# Mutational analysis of a nanobody designed against a bacterial acyltransferase

The target was an acyltransferase from the Terrabacteria group, possibly a single domain of the protein. Its binding site consisted mainly of loops and strands, with charged side chains set among small hydrophobic patches.

Target sequence: MFKKRIKLVVTKIYDIFFSQIGNFAIDRYMETRFLFKYLLYGNEDRLQIAETAVINNATFNTISGDIKIGEYVFFGLNVSVLTGTHDYNKFGRERQITVPGVGRDVIIKEGAWLASNVTVIGPCIIGEHSVVAAGSLVNKDVQPYTIVAGIPARVVKKIDPPSHSDRTFSE

Starting nanobody (VHH) sequence: QVQLVESGGGLVQPGRSLRLSCAASGYISSTRAWAWYRQAPGKQRELVASITDEEDILYADSVKGRFTISRDNGKNTVYLQMNSLKPEDTAVYYCNVAAGEYWGQGTQVTVSS

The predicted pose of the binder on its target:
Amino acid sequence: MFKKRIKLVVTKIYDIFFSQIGNFAIDRYMETRFLFKYLLYGNEDRLQIAETAVINNATFNTISGDIKIGEYVFFGLNVSVLTGTHDYNKFGRERQITVPGVGRDVIIKEGAWLASNVTVIGPCIIGEHSVVAAGSLVNKDVQPYTIVAGIPARVVKKIDPPSHSDRTFSE
Amino acid sequence: QVQLVESGGGLVQPGRSLRLSCAASGYISSTRAWAWYRQAPGKQRELVASITDEEDILYADSVKGRFTISRDNGKNTVYLQMNSLKPEDTAVYYCNVAAGEYWGQGTQVTVSS
């Protein structure tokens, strides 16, 4: 009687303990698979990302400008937002070290959707609710409510803005 | 920091033409997009025309073929040539640069007999 109850308690403690180890290992594994951290090259204080933005594994370069990511901006995978540049009229070490500190800001406005493998080269502003098709290179402003595609990106289509009541509804 | 001033509005008869201008007070990079919007009384502001470069120009369907947007980077100025004006074109016309970052004060265009 007591020996049977002790074995049950020991088995229950064993199951709880190894269940916790198993859950911990699964959680750590899932974190590493779902841990899409952006890469930053440059100063952190030059990068502003709205809390509602989804940026996944983007790469940001803030060497030559600030980057601001607006509310509800959505990136696919491997999006690059690059402010940095070098003077191609210089050679050798001078080409390597000559970089402007300012003047190449990138602003990505509310609700813009940048699909996978998009490259953005500053200075530029990506307008609200615009769409940049997968694999595109953006090197100029994108108008609000437009779809752009290509290398370099060009306007493909206009998006009709929602009605006034729809515009006030955001989730 | 950048100020936009529209000019060229006025009262005209149907079928006539107007040319709007918008000058920026400071340097505007060639990578910037320019646009004209309009707002009629009681209506929402709507895009009329936009230009990012000579190969990336959009027009609203209601003005296509009648209006022409152009820019002069050397003068930091955008233009809207409005031909064959209709009463429906009556609105305040707003200049915009940098994809919504900077707006002018607007210029009134009235088309009536």
């Amino acid at each position: 009687m007591f020996k049977k109850r002790i074995k049950l308690v020991v088995t229950k403690i064993y199951d709880i303990f190894f269940s916790q180890i198993g859950n911990f290992a699964i959680d750590r594994y899932m974190e590493t698979r779902f841990l899409f951290k952006y890469l930053l090259y440059g100063n952190e204080d030059r990068l502003q990302i709205a809390e509602t933005a989804v940026i996944n594994n983007a790469t940001f370069n803030t060497i030559s400008g600030d980057i601001k990511i607006g509310e509800y901006v959505f990136f696919g995978l491997n999006v690059s937002v690059l402010t940095g540049t070098h003077d191609y009229n210089k050679f050798g070490r001078e080409r390597q070290i000559t970089v402007p500190g300012v003047g190449r800001d990138v602003i990505i406005k509310e609700g813009a959707w940048l699909a996978s493998n998009v490259t953005v080269i500053g200075p530029c502003i990506i307008g609200e609710h615009s769409v940049v098709a997968a694999g595109s290179l953006v090197n100029k402003d994108v108008q609000p409510y437009t779809i752009v595609a290509g290398i370099p990106a060009r306007v493909v289509k206009k998006i009709d803005p929602p009605s006034h009541s729809d515009r006030t509804f955001s989730e | 920091q950048v100020q936009l001033v529209e000019s060229g509005g006025g009262l005209v008869q149907p079928g006539r033409s107007l040319r709007l201008s918008c000058a920026a007070s400071g340097y505007i990079s060639s990578t910037r997009a320019w646009a004209w919007y309009r707002q009629a009384p009681g209506k929402q502001r709507e895009l009329v025309a936009s230009i990012t470069d000579e190969e990336d120009i959009l027009y609203a369907d209601s003005v296509k073929g009648r209006f022409t947007i152009s820019r002069d980077n050397g003068k930091n100025t955008v233009y809207l040539q409005m031909n064959s004006l209709k009463p429906e074109d009556t609105a305040v016309y707003y200049c915009n640069v940098a994809a919504g970052e900077y707006w002018g004060q607007g210029t009134q265009v009235t088309v009536s007999s």

Residues were numbered sequentially along each chain, without an antibody numbering scheme. All structures and binding effects described here were computed rather than measured. A script chose the mutations, and each variant was made from and compared with the best design so far, termed the working design.

## T52D

Thr52 in the binder's CDR2 rested against target Lys140. Taken on its own, T52D was predicted to disfavor binding strongly and was dropped. Asp52 only grazed Lys140, and CDR1 contacts shifted, with binder Thr31 losing its backbone hydrogen bond to target Asp141. The position may have needed threonine's branched, uncharged side chain.

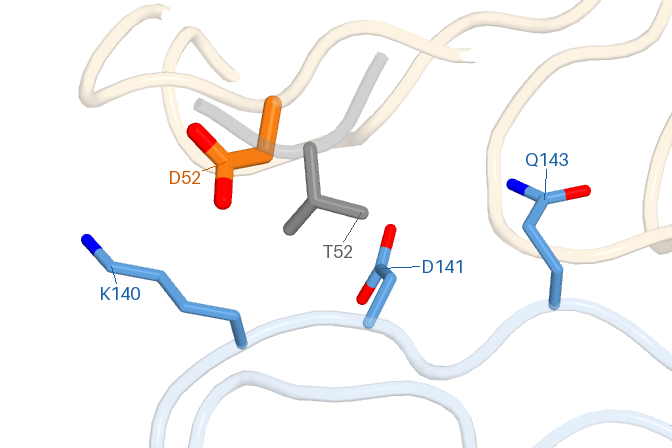
T52D beside target Lys140, Asp141 and Gln143, with the old side chain in gray, the new one in orange and target residues in blue. The close-ups each come from a single predicted structure, whose polar contacts are dashed; the discussion ignores those that don't recur across predictions.

## S29I/A99Q

Ser29 in CDR1 lightly touched target Pro123, while Ala99 in CDR3 contacted target Ile125 and hydrogen-bonded through its backbone to Lys109. For variant S29I/A99Q, predicted affinity was far lower than for the working design, which was retained. The binder could not be placed reliably on the target, so contacts offered no explanation, and neither mutation could be singled out.

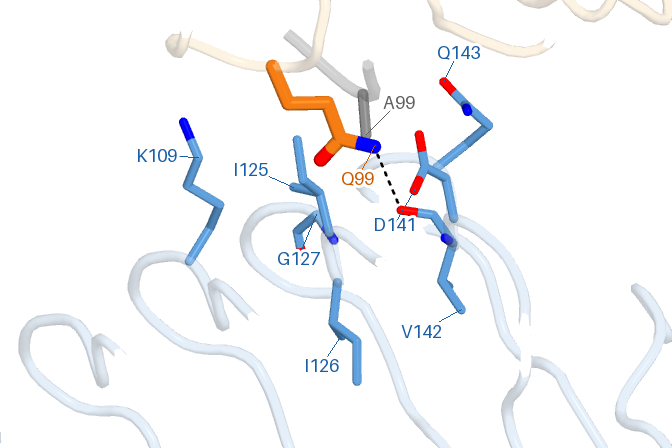
A99Q among target residues including Lys109, Ile125 and Asp141.

## S29R/A99V

The same binder residues, Ser29 near target Pro123 and Ala99 against target Ile125, became arginine and valine. S29R/A99V appeared to improve modelled binding and entered the working design. Val99 kept alanine's contacts and also reached target Asp141 and Pro144. Arg29 lay against Pro123, although near the like charge of target Arg104. Elsewhere, binder Asp56 gained a salt bridge to target Lys140, and binder Tyr59 and Asp61 engaged target Lys158. Fuller packing plausibly helped, but the two contributions were not separated.

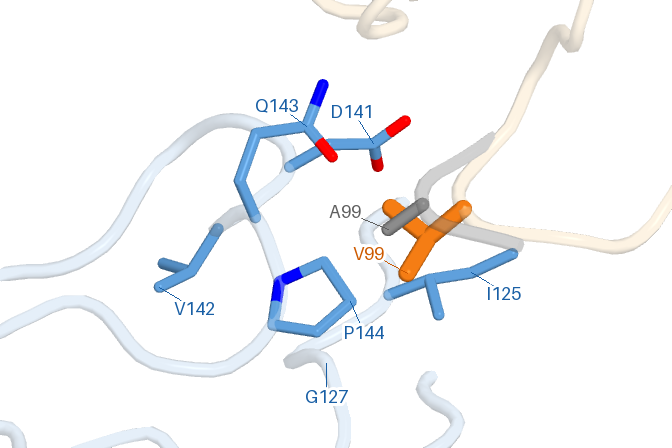
A99V among target residues including Ile125, Asp141 and Pro144.

## T52D in the S29R/A99V background

Binder Thr52, still against target Lys140, was again replaced by aspartate. The mutation was predicted to make the nanobody bind far worse and was discarded. This time Asp52 kept the contact and formed a salt bridge with Lys140, while binder Asp56 lost its packing against target Val155. The ion pair may not have repaid the cost of desolvating a carboxylate in an already acidic loop.

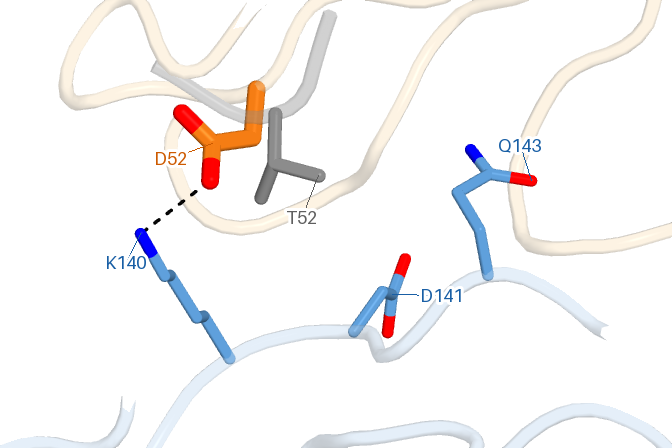
T52D with target Lys140, Asp141 and Gln143.

## T31N

Thr31 in CDR1 touched target Lys140 and shared a backbone-to-backbone hydrogen bond with Asp141. T31N improved predicted binding and was carried forward. Asn31 preserved both contacts and added hydrogen bonds to the backbone of target Pro123 and Asn139. Its amide, which can both donate and accept hydrogen bonds, probably linked these two loops better than a hydroxyl could.

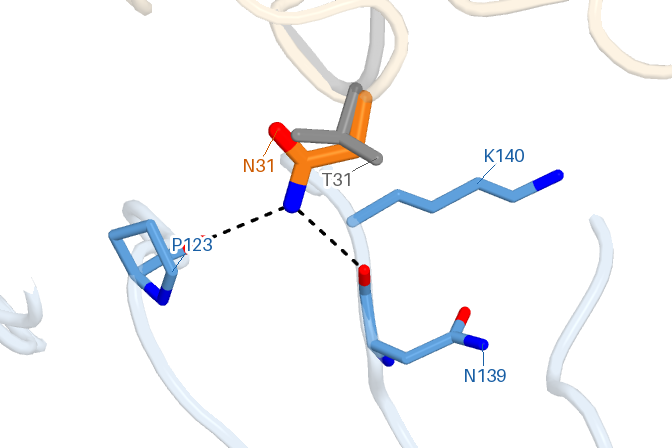
T31N with target Pro123, Asn139 and Lys140.

## N31R/Y59R

Arginine replaced both binder Asn31, with its bonds to the target backbone, and CDR2 Tyr59, whose backbone bonded to target Lys158. Taken together, the mutations were predicted to disfavor binding strongly, and neither was kept. No dependable model of the complex emerged. Loss of the asparagine's bonds was a plausible cause, although Y59R could also have contributed.

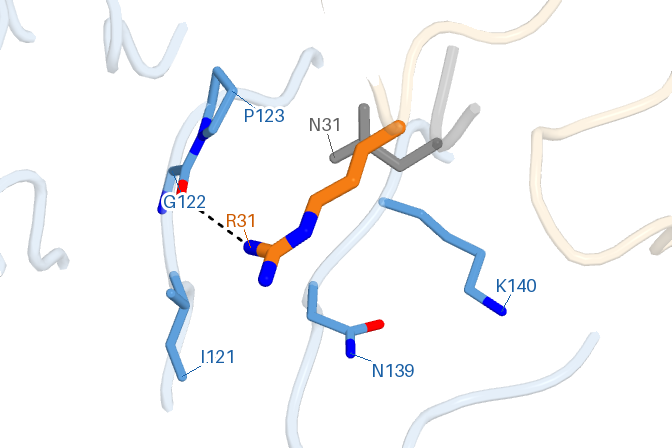
N31R near target residues including Pro123, Asn139 and Lys140.

## A98V

Ala98 in CDR3 made only marginal contact with target Ile125 and Asp141. Variant A98V had far lower computed affinity than the working design and was rejected. Val98 packed against Ile125, so the contacts did not explain the result. A β-branched residue may have strained the short loop.

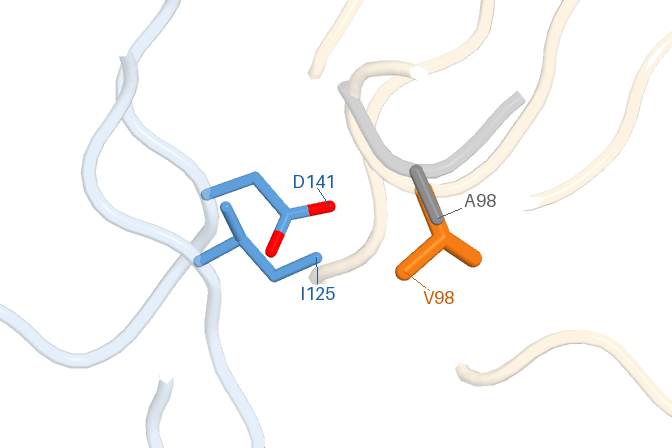
A98V beside target Ile125 and Asp141.

## D53G

Asp53 in CDR2 lay against target Lys140 and formed a salt bridge with it. D53G appeared to impair modelled binding, so aspartate stayed. Gly53 had no persistent contact with the target, and removing the side chain entirely may have made the loop too flexible.

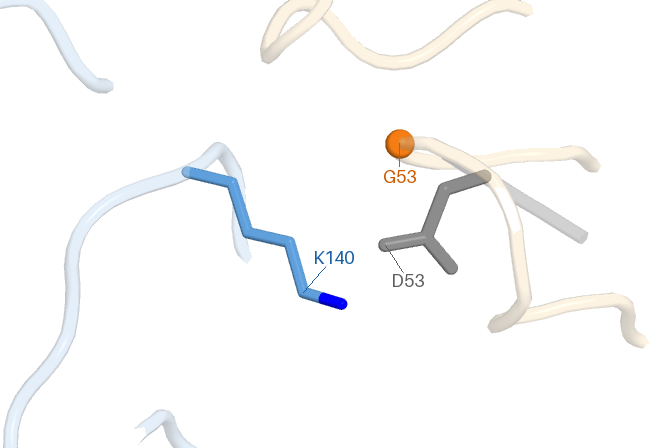
D53G beside target Lys140.

## E55R

Glu55 in CDR2 contacted target Arg154 and formed an ion pair with it. With E55R, the nanobody was expected to bind about as well as before, and the working design was unchanged. Arg55 still packed against Arg154 despite their like charges. The original salt bridge probably contributed little, as is common for pairs exposed to water.

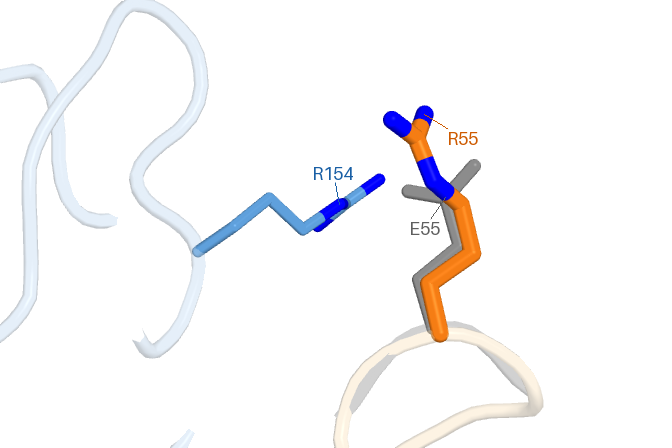
E55R beside target Arg154.

## R32A

Arg32 in CDR1 touched target Pro123 and formed a salt bridge with Asp141. R32A improved predicted binding and was adopted. Ala32 scarcely reached Asp141, but binder Arg29 took over the salt bridge and no longer lay close to target Arg104. Binder Asp56 and Leu58 also gained packing against target Lys140 and Val155, respectively. One arginine seemed to serve this acidic residue better than two competing ones.

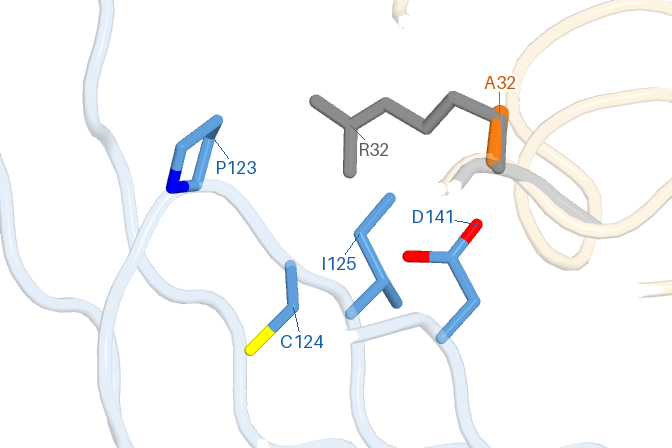
R32A with target Pro123, Cys124, Ile125 and Asp141.

## D53S

Binder Asp53 now formed salt bridges with both target Lys140 and Arg154. Taken on its own, D53S appeared roughly neutral for predicted binding and was not carried forward. Ser53 only brushed Lys140, binder Thr52 gained contact with target Asp141, and binder Glu101 lost its salt bridge to target Lys109. Compared with D53G, this suggested that having a side chain here mattered more than its charge.

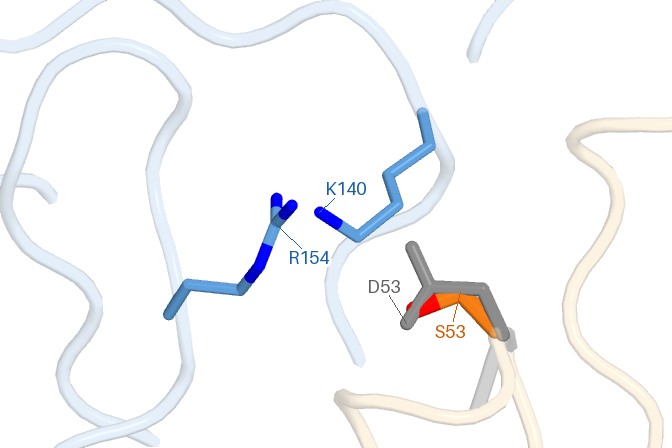
D53S with target Lys140 and Arg154.

## G100A

Gly100 in CDR3 lay just within reach of target Lys109. Predicted affinity was lower for G100A than for the working design, and glycine was retained. Ala100 made similarly faint contact, while binder Glu101 lost its salt bridge to Lys109. Because D53S had tolerated that loss, a backbone conformation suited to glycine may have been the more important factor.

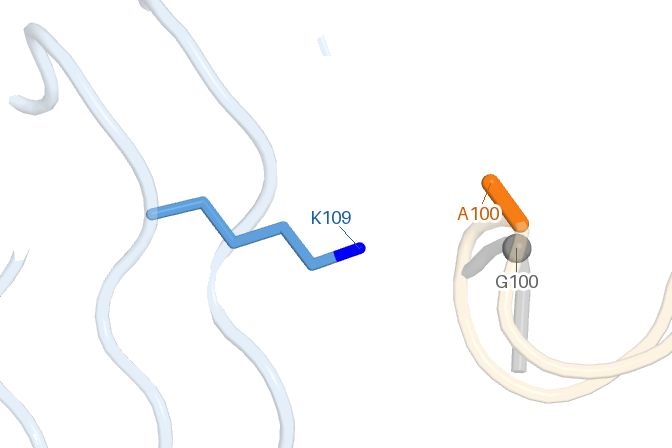
G100A beside target Lys109.

## Y59F

Binder Tyr59 hydrogen-bonded to target Lys158 through its backbone. Y59F appeared to have essentially no effect on computed binding, and tyrosine remained. Phe59 kept the bond, as expected for an interaction that did not use the hydroxyl, although binder Asp56 lost its packing against target Lys140.

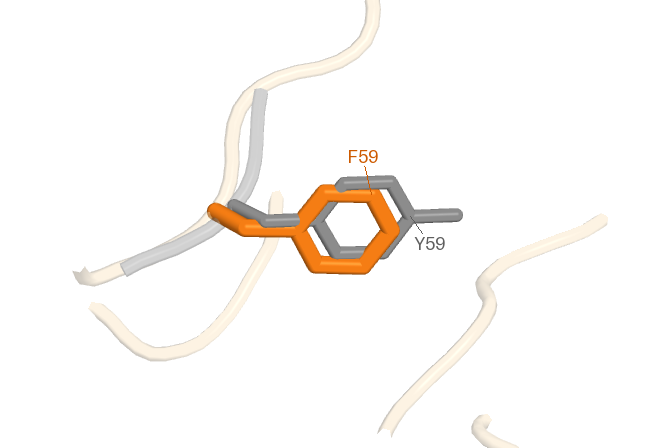
Y59F, with no target residue near enough to be drawn.

## D56W/V99N

Binder Asp56 contacted target Lys140, Arg154 and Val155, forming a salt bridge to the lysine and a hydrogen bond to the valine's backbone. Binder Val99 lay against target Ile125, Asp141 and Pro144. D56W/V99N was predicted to make the nanobody bind far worse and was discarded.

Trp56 touched target Lys140, Val142, Val148 and Val155 and hydrogen-bonded to Gln143. Asn99 bonded to the backbone of target Ile125 and Val142 but lost the Asp141 and Pro144 packing, and binder Glu101 lost its salt bridge. The new contacts may not have offset the lost charge at position 56, the lost hydrophobic fit at 99, or both.

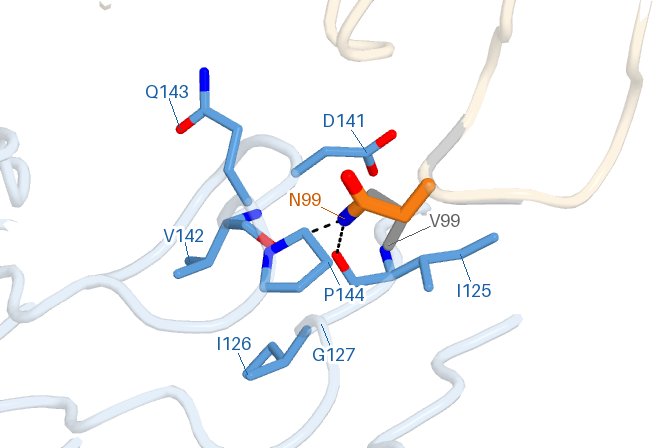
V99N among target residues including Ile125, Val142 and Pro144.

## R29G

Binder Arg29 rested on target Pro123 and paired with Asp141. R29G greatly weakened predicted binding and was rejected. Gly29 made no lasting contact, and a new salt bridge between binder Asp56 and target Arg154 evidently did not compensate. With Arg32 already gone, CDR1 probably suffered from having no positive partner for Asp141.

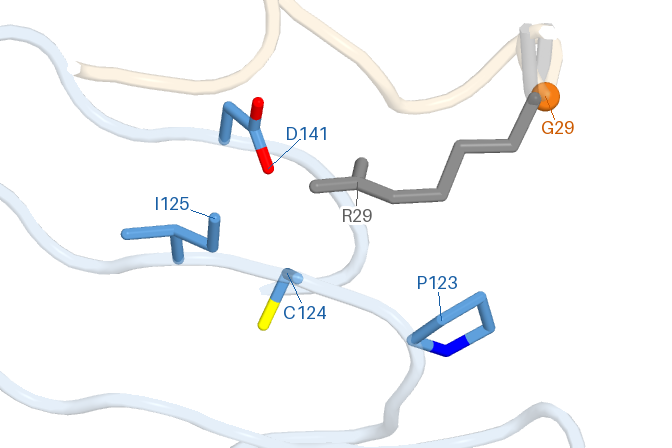
R29G with target Pro123, Cys124, Ile125 and Asp141.

## The S29R/T31N/R32A/A99V design

The best design overall carried S29R/T31N/R32A/A99V. It was predicted to bind far better than the starting nanobody, and its interface was modelled with confidence.

Final sequence: QVQLVESGGGLVQPGRSLRLSCAASGYIRSNAAWAWYRQAPGKQRELVASITDEEDILYADSVKGRFTISRDNGKNTVYLQMNSLKPEDTAVYYCNVAVGEYWGQGTQVTVSS

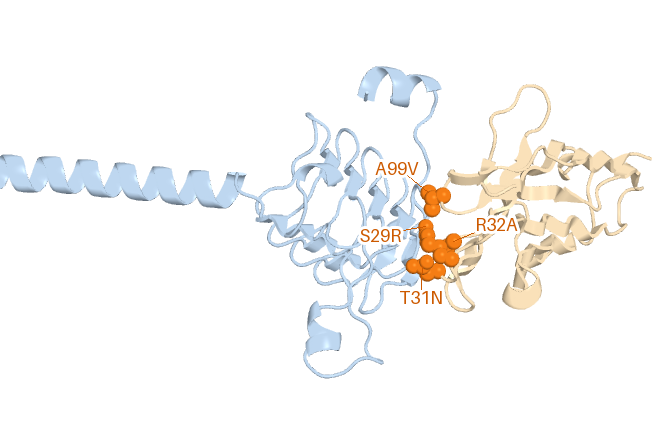
The final complex, with the target in pale blue, the binder in pale orange and the side chains changed from the start as orange spheres.

The predictions favored a binder that gripped the target's Asn139–Pro144 loop and the adjacent Pro123 and Ile125. On the binder, this meant an arginine at 29 to pair with target Asp141, a small residue at 32 to leave it room, and an asparagine at 31 to bond with the target backbone. A compact hydrophobic residue suited position 99, although it was never changed alone. Around target Lys140, the preferred binder kept Thr52 and Asp56, the latter also tested only in a double mutation.

The predictions disfavored aspartate at binder position 52, glycine at 29 or 53, and enlargement of Ala98 or Gly100, whereas the negative charge at 53 or 55 and the hydroxyl at 59 each appeared dispensable. Added contacts alone did not ensure better predicted binding, which seemed to depend on side chains that fitted both the target surface and the binder's own loops.